# A nanobody against a *Limulus* DPF motif domain protein, mutant by mutant

The target is cysteine-rich DPF motif domain-containing protein 1-like, isoform X1, from the horseshoe crab *Limulus polyphemus*.

Target sequence: MEQATGDENNDENCCRKFTCYMCGMTETFHYFGKRPPFLKSILFLEDVYLAKDPFSPAGEGIFLLLGGHCSLCKNIVCQAEECSIYFSKRFCLSCAKDNSLQFPPELRKAIKMSST

Starting nanobody, numbered sequentially along the chain: QVQLQESGGGLVQAGGSLRLSCAASGRTFSIHAMGWFRKAPGKEREFVAAISLFDGRTYYADSVKGRFAFSRDNAKNTVYLQMNSLKPEDTAVYYCVAYNGNFINYDNDNAFAYWGQGTQVTVSS

Backbone model:
Amino acid sequence: MEQATGDENNDENCCRKFTCYMCGMTETFHYFGKRPPFLKSILFLEDVYLAKDPFSPAGEGIFLLLGGHCSLCKNIVCQAEECSIYFSKRFCLSCAKDNSLQFPPELRKAIKMSST
Amino acid sequence: QVQLQESGGGLVQAGGSLRLSCAASGRTFSIHAMGWFRKAPGKEREFVAAISLFDGRTYYADSVKGRFAFSRDNAKNTVYLQMNSLKPEDTAVYYCVAYNGNFINYDNDNAFAYWGQGTQVTVSS
């Protein structure tokens, strides 16, 4: 049986859900990548999840950065300082702590202070 | 806080070359890309070039592609802009910028970057 019978877009659990591995924050995302066609002046240095700003007028193109992938464990993490750090690549805070000696000393302090 | 110091500007004849330098100091561990904007009299600031400090990829405005080359030395806190085949329309104050986020922004009103004080480049015909 190759027939699909489910509701395609009325279901909140479709493939467009962003859930942070560290804090559980869940949002619908509308774009994943580096070069969103609706943000012509922006080039992301990592693949990012973007969500439509719910307070923007339709068609205005304002989007919120949700987060990305940890470069080590590959889990989805939000951009909150308690959940991930961006240094060349994105690292969840758990992987950053486990590999703290590979970070500059200034960043090691921030990684430690962001625990809990 | 990040401080940027530009150097290498000056007066040059059309067809000539200049090399701009930008040295970053302060909390530079947070800088992921650097770039150049320029402001000519009577015009808005415009994007010129940017470099990712970790993978070395470079990005250029169409007006300077093939003539300008962006690079960094082994000290990651200093970048260079080699400007060749200069034209009178390249005359401007050139500003170094540093980006501390996960993106480069091409807009002229860039609130997400640290700015230098600028260096004058004048290309005479």

The structures and binding effects described here are all computed predictions; none has been measured.

## 1. N102Y with F103L

Tagged N102Y and F103L, both in CDR3, the binder is now predicted to bind the target far less readily. The starting nanobody remains the working design. In it, Asn102 pairs backbone to backbone with target Leu45, hydrogen-bonds to target Glu46 and lies against target Tyr86. Its neighbour Phe103 sits on target Ile42 and Phe44. The model finds no reliable placement for the mutant, so the new contacts are unknown. Tyr102 is much bulkier than Asn and Leu103 lacks an aromatic ring, but the pair cannot be separated here.

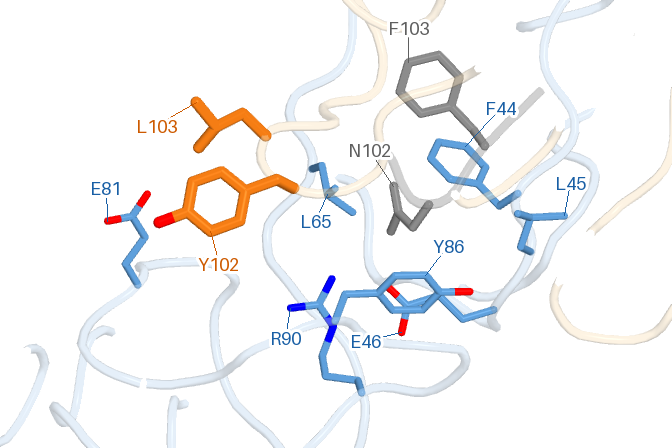
N102Y and F103L laid onto the earlier design's pose, with old side chains in gray, new ones in orange and target residues in blue, including Phe44, Leu45, Glu46 and Tyr86. These views use one predicted model apiece and draw its polar contacts as dashes; the text follows the consensus of the predictions, so the two can differ.

## 2. A33S

When introduced into this binder, A33S is predicted to impair binding to the target severely. The working design keeps Ala33. This CDR1 residue only grazes target Leu45, yet the mutant has no dependable modelled pose. The change adds a single hydroxyl, and a likely reason for the loss is that a polar group is poorly suited to a spot facing a greasy leucine.

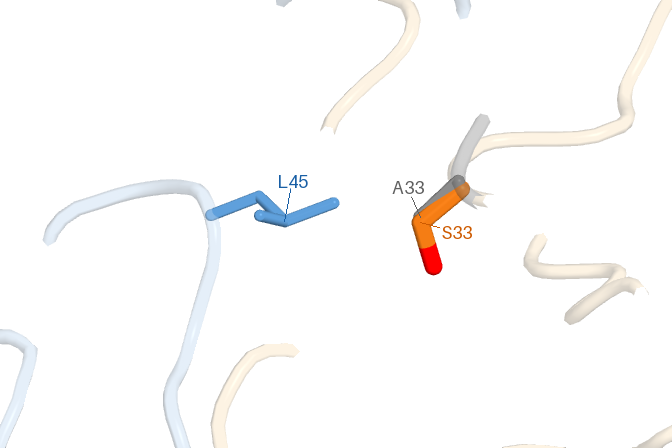
A33S laid onto the earlier design's pose, near target Leu45.

## 3. D107E

Flag on D107E: possible affinity loss, and a large one by prediction. The mutation is not carried forward. Asp107, near the end of CDR3, hydrogen-bonds to target Ser41 and rests against it in the working design. Glu keeps the negative charge but is longer, so the extra length may be what this site tolerates badly. With no trustworthy pose for the mutant, that remains an inference.

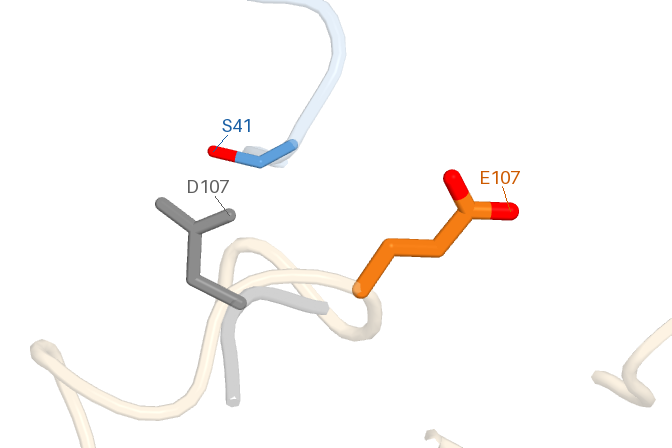
D107E laid onto the earlier design's pose, beside target Ser41.

## 4. Y59D with G101A

Summary line: Y59D, G101A and binding to the target. Predicted direction: downward, plainly. The working design is again unchanged. Tyr59 in CDR2 lies on target Leu43, while Gly101 in CDR3 comes only lightly near target Leu45 and Tyr86. The mutant's interface is not resolved with confidence. Asp59 would put a charge where an aromatic ring had met a hydrophobic side chain, a plausible source of trouble, but this mutant alone cannot clear G101A.

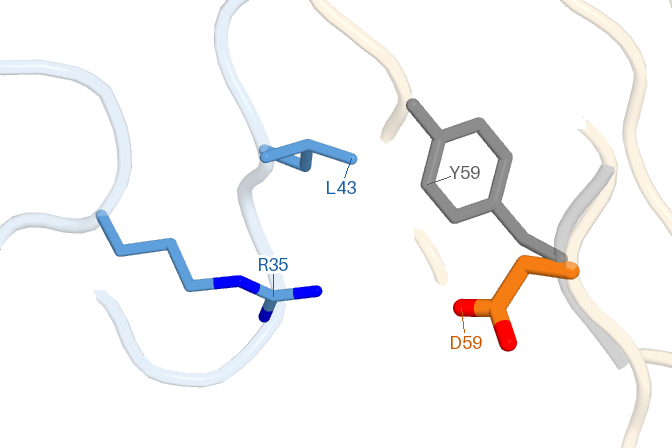
Y59D, with target Arg35 and Leu43 drawn.

## 5. F54G

Introducing F54G into the binder is predicted to increase its affinity for the target greatly. This mutant becomes the working design. Phe54, in CDR2, had been resting on target Ser88; Gly54 has no side chain and only skims that serine. Elsewhere, the binder's Tyr106 now also reaches target Leu43. The gain probably reflects how little a large hydrophobic ring earns against a small polar residue.

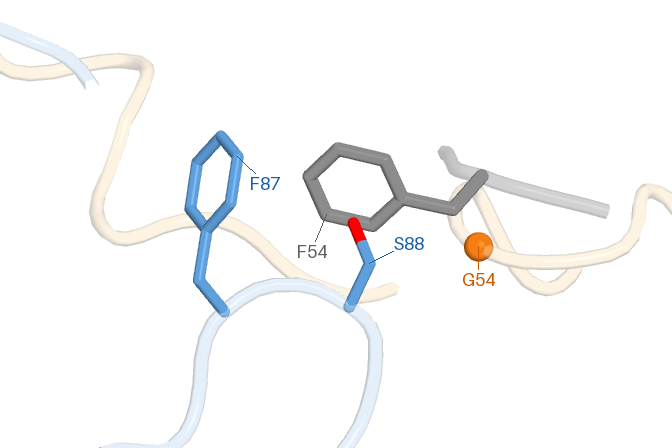
F54G, with target Phe87 and Ser88 drawn.

## 6. Y59L

Tagged Y59L, the binder is now predicted to bind the target far less readily, so Tyr59 stays in the working design. Before the mutation, its ring lies on target Leu43. Afterwards, the model offers no pose worth reading in detail. Leucine is hydrophobic, like its would-be partner, so greasiness alone seems not to be enough. The larger aromatic side chain, with its polar hydroxyl, may be what the position needs.

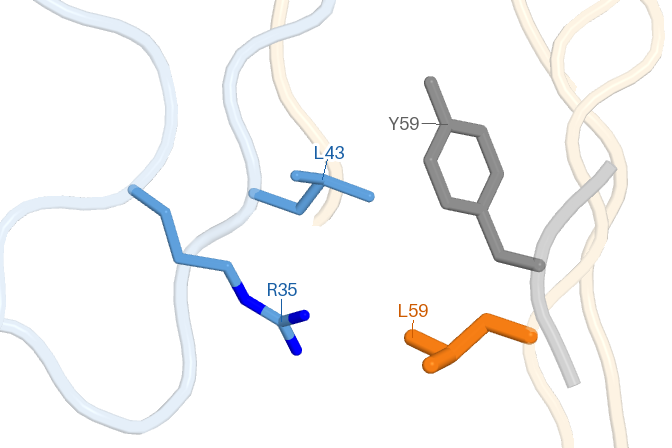
Y59L, with target Arg35 and Leu43 drawn.

## 7. N102D

When introduced into this binder, N102D is predicted to impair binding to the target severely, and it is dropped. On paper the contacts look respectable: Asp102 keeps the backbone pairing with target Leu45 and the contact with target Tyr86, and it adds a salt bridge to target Arg90. Those contacts do not explain the loss. One possibility is that the new negative charge sits poorly near target Glu46, which is also acidic. A salt bridge gained is no guarantee of a better predicted binder.

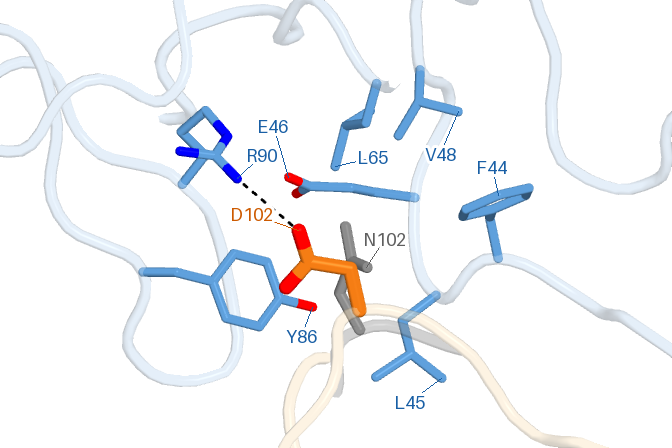
N102D, with target residues including Leu45, Glu46, Tyr86 and Arg90 drawn.

## 8. Y106T

Flag on Y106T: possible affinity gain, clear in the prediction. The mutation joins F54G in the working design. Tyr106 in CDR3 had paired through its backbone with target Ser41 while its side chain covered Ser41 and Leu43. Thr106 keeps the backbone pairing and the contact with Leu43, and its side chain adds a hydrogen bond to the backbone of Ser41. The binder's Asn102 also now touches target Glu46. A small side chain that can hydrogen-bond appears to suit this site better than a large ring.

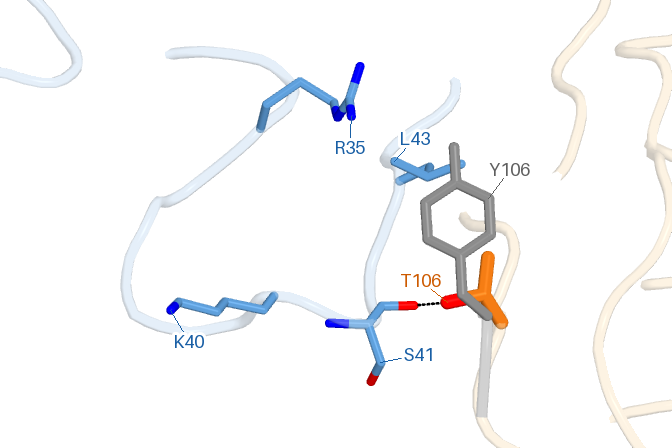
Y106T, with target Arg35, Lys40, Ser41 and Leu43 drawn.

## 9. A33I with G54K

Summary line: A33I, G54K and binding to the target. Predicted direction: steeply downward. Neither mutation is kept. Ala33 now rests against target Leu45, and Gly54 passes close to target Ser88 and Lys89 without a firm contact. The mutant's own arrangement cannot be modelled confidently. Ile33 is bulkier than Ala, and Lys54 would bring a positive charge towards Lys89, which is also positive. Either could hurt, and the result does not say which does.

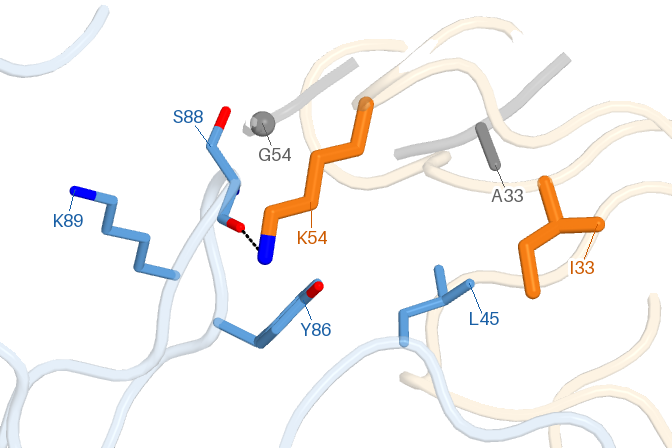
G54K and A33I, with target Leu45, Tyr86, Ser88 and Lys89 drawn.

## 10. F29Y with N102W

Introducing F29Y and N102W into the binder is predicted to decrease its affinity for the target greatly. The working design stands. Tyr29, in CDR1, still meets target Pro104 and Glu106 but loses Leu107. Trp102 keeps its backbone bond to target Leu45 and spreads over Phe44, Leu65, Gln79 and Tyr86, but the hydrogen bond to target Glu46 is gone. The binder's His32 also loses target Phe87 and the backbone of Ser88, and its Asn105 loses a hydrogen bond to Ser41. Bulk at position 102 may be disturbing its surroundings, though F29Y could contribute.

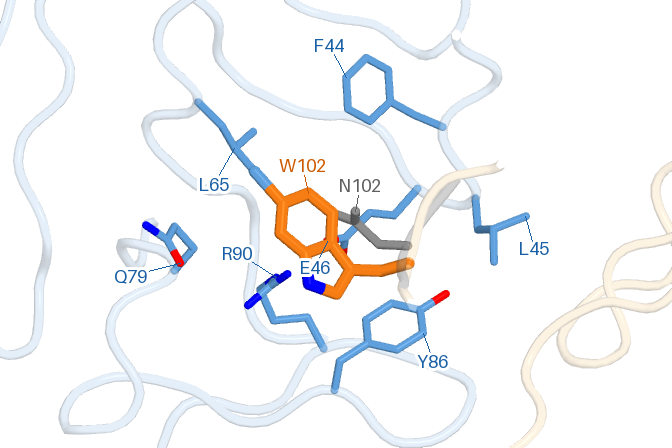
N102W, with target residues including Phe44, Glu46, Leu65, Gln79 and Tyr86 drawn.

## 11. H32N with L53W

Tagged H32N and L53W, the binder is now predicted to bind the target more readily, by a plain margin. Both mutations enter the working design. His32 in CDR1 had touched target Tyr86 and Phe87 and hydrogen-bonded to the backbone of Ser88. The smaller Asn32 gives up Phe87 but keeps Tyr86 and that hydrogen bond. In CDR2, Leu53 had no lasting contact with the target, and Trp53 gains only a marginal one with Ser88. These contacts do not explain the improvement, nor which mutation brings it.

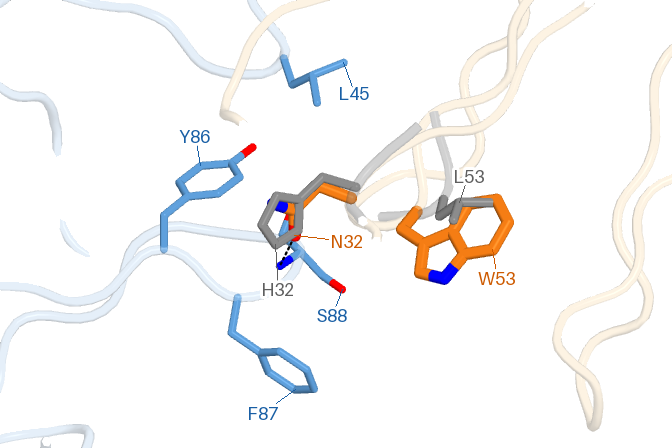
H32N and L53W, with target Leu45, Tyr86, Phe87 and Ser88 drawn.

## 12. N102F

When introduced into this binder, N102F is predicted to impair binding to the target, so Asn102 is retained. Phe102 preserves the backbone bond to target Leu45 and the contact with Tyr86, and it adds Leu65. It loses both the hydrogen bond and the packing at target Glu46. Elsewhere, the binder's Asp55 forms a salt bridge with target Lys34, and Ile104 reaches Leu43 while Thr106 lets go of it. The likeliest cost is the polar link to Glu46, which Phe cannot replace.

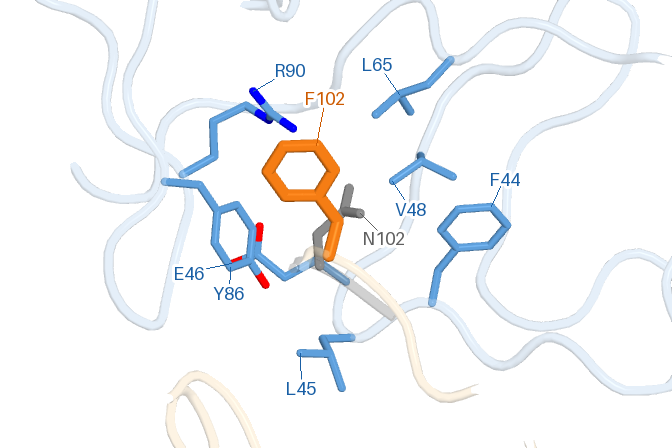
N102F, with target residues including Leu45, Glu46, Leu65 and Tyr86 drawn.

## 13. G54Q with T106I

Flag on G54Q and T106I: possible affinity loss, plain in the prediction. The working design does not change. Gln54 settles against target Lys89, a contact Gly54 hardly makes. Ile106 keeps the backbone pairing with target Ser41 and the contact with Leu43, and it also presses on Ser41. What disappears is the side-chain hydrogen bond to the backbone of Ser41, since isoleucine has no polar group to make one. That may account for the loss, but G54Q could share the blame.

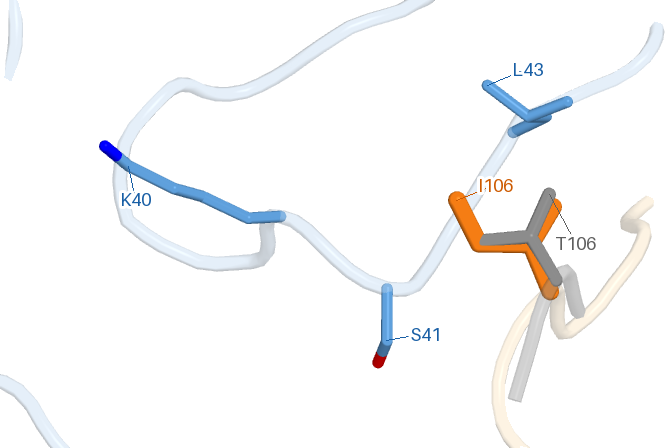
T106I, with target Lys40, Ser41 and Leu43 drawn.

## 14. G101A

Summary line: G101A and binding to the target. Predicted direction: none, or nearly so. With no advantage to offer, the mutation is left out. Ala101 makes the same faint approach to target Leu45 and Tyr86 as Gly101 did. Around it, the binder's Ile104 gains target Leu43, while Asn102 loses its packing on Glu46 and Thr106 loses Leu43. One added methyl group seems to matter little here.

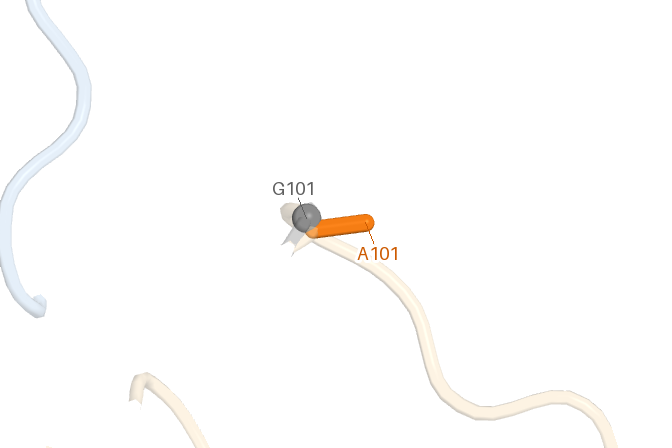
G101A, where no target residue is close enough to be drawn.

## 15. F29S with G54S

Introducing F29S and G54S into the binder is predicted to decrease its affinity for the target, and the working design holds. Phe29 covers target Pro104, Glu106 and Leu107. Ser29 still touches Pro104 and hydrogen-bonds to Glu106 but no longer reaches Leu107. Ser54 rests on target Lys89, and the binder's Ile104 gains Leu43. Losing the large hydrophobic ring at position 29 is a reasonable suspect, though G54S is not ruled out.

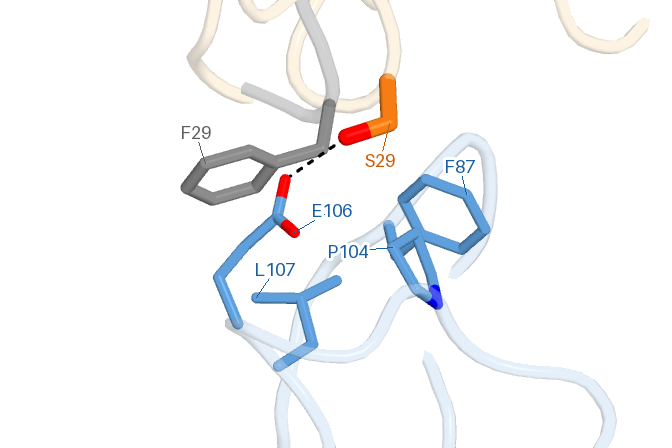
F29S, with target Phe87, Pro104, Glu106 and Leu107 drawn.

## 16. G54F with F103Y

Tagged G54F and F103Y, the binder is now predicted to bind the target less readily, and neither mutation is adopted. Phe54 returns to its old place on target Ser88. Tyr103 lies on target Ile42 and Phe44 just as Phe103 did, and Ile104 again gains Leu43. The contacts alone do not explain the drop. Restoring the ring at position 54 fits the earlier gain from removing it, but F103Y may also contribute.

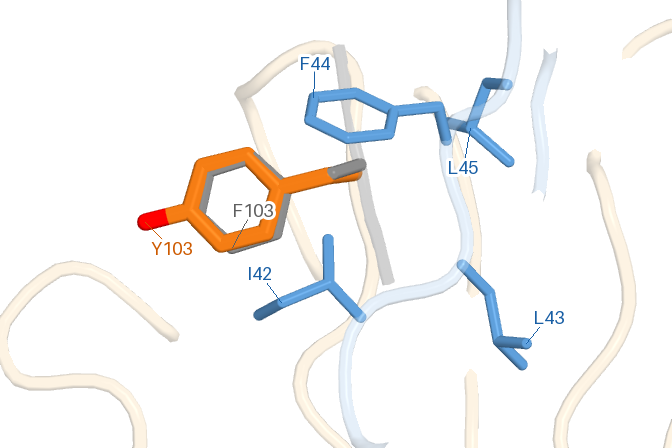
F103Y, with target Ile42, Leu43, Phe44 and Leu45 drawn.

## The final design

The best design is the one carrying H32N, L53W, F54G and Y106T, and it is predicted to bind far better than the starting nanobody.

Final sequence: QVQLQESGGGLVQAGGSLRLSCAASGRTFSINAMGWFRKAPGKEREFVAAISWGDGRTYYADSVKGRFAFSRDNAKNTVYLQMNSLKPEDTAVYYCVAYNGNFINTDNDNAFAYWGQGTQVTVSS

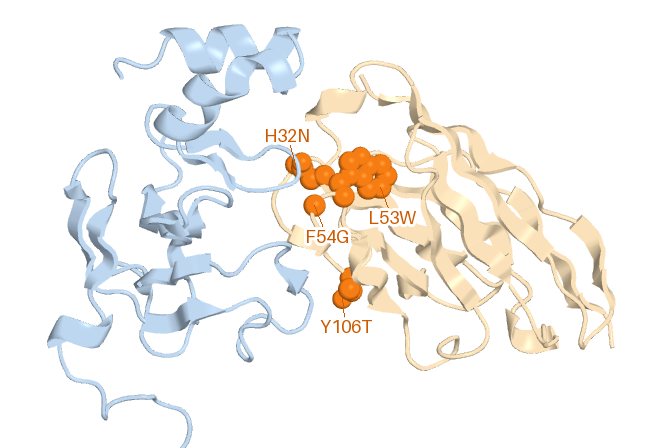
The whole final complex, with the target in pale blue, the binder in pale orange and the side chains that differ from the start as orange spheres.

## What this target wants from a binder

The predictions favor a CDR3 that runs along target residues Ser41 to Glu46, pairing backbone to backbone. Position 102 carries much of this and wants Asn: Asp and Phe each lose on their own, and Tyr and Trp lose in company. Position 106 favors a small side chain that can hydrogen-bond to the backbone of Ser41, as Thr does. Asp107 should stay, since even Glu is predicted to be costly. Phe103 suits target Ile42 and Phe44, but its replacements were only tried alongside other changes.

In CDR2, Tyr59 is the side chain to keep over target Leu43, as Leu fails alone and Asp fails beside G101A. Position 54 favors Gly. Phe is clearly worse there, while Lys, Gln and Ser appear only in losing pairs. In CDR1, Ala33 should stay small and nonpolar, and Phe29 looks useful against target Pro104 and Leu107, with less certainty. Asn32 and Trp53 are best kept together, because their gain is shared.

The things to avoid are bulk or negative charge at position 102, a large ring at position 54 and a polar group at position 33. Extra contacts are a poor guide by themselves: several losing mutants gain them. One loose end is the binder's Arg57, which sits near target Lys34 with the same charge and was never varied.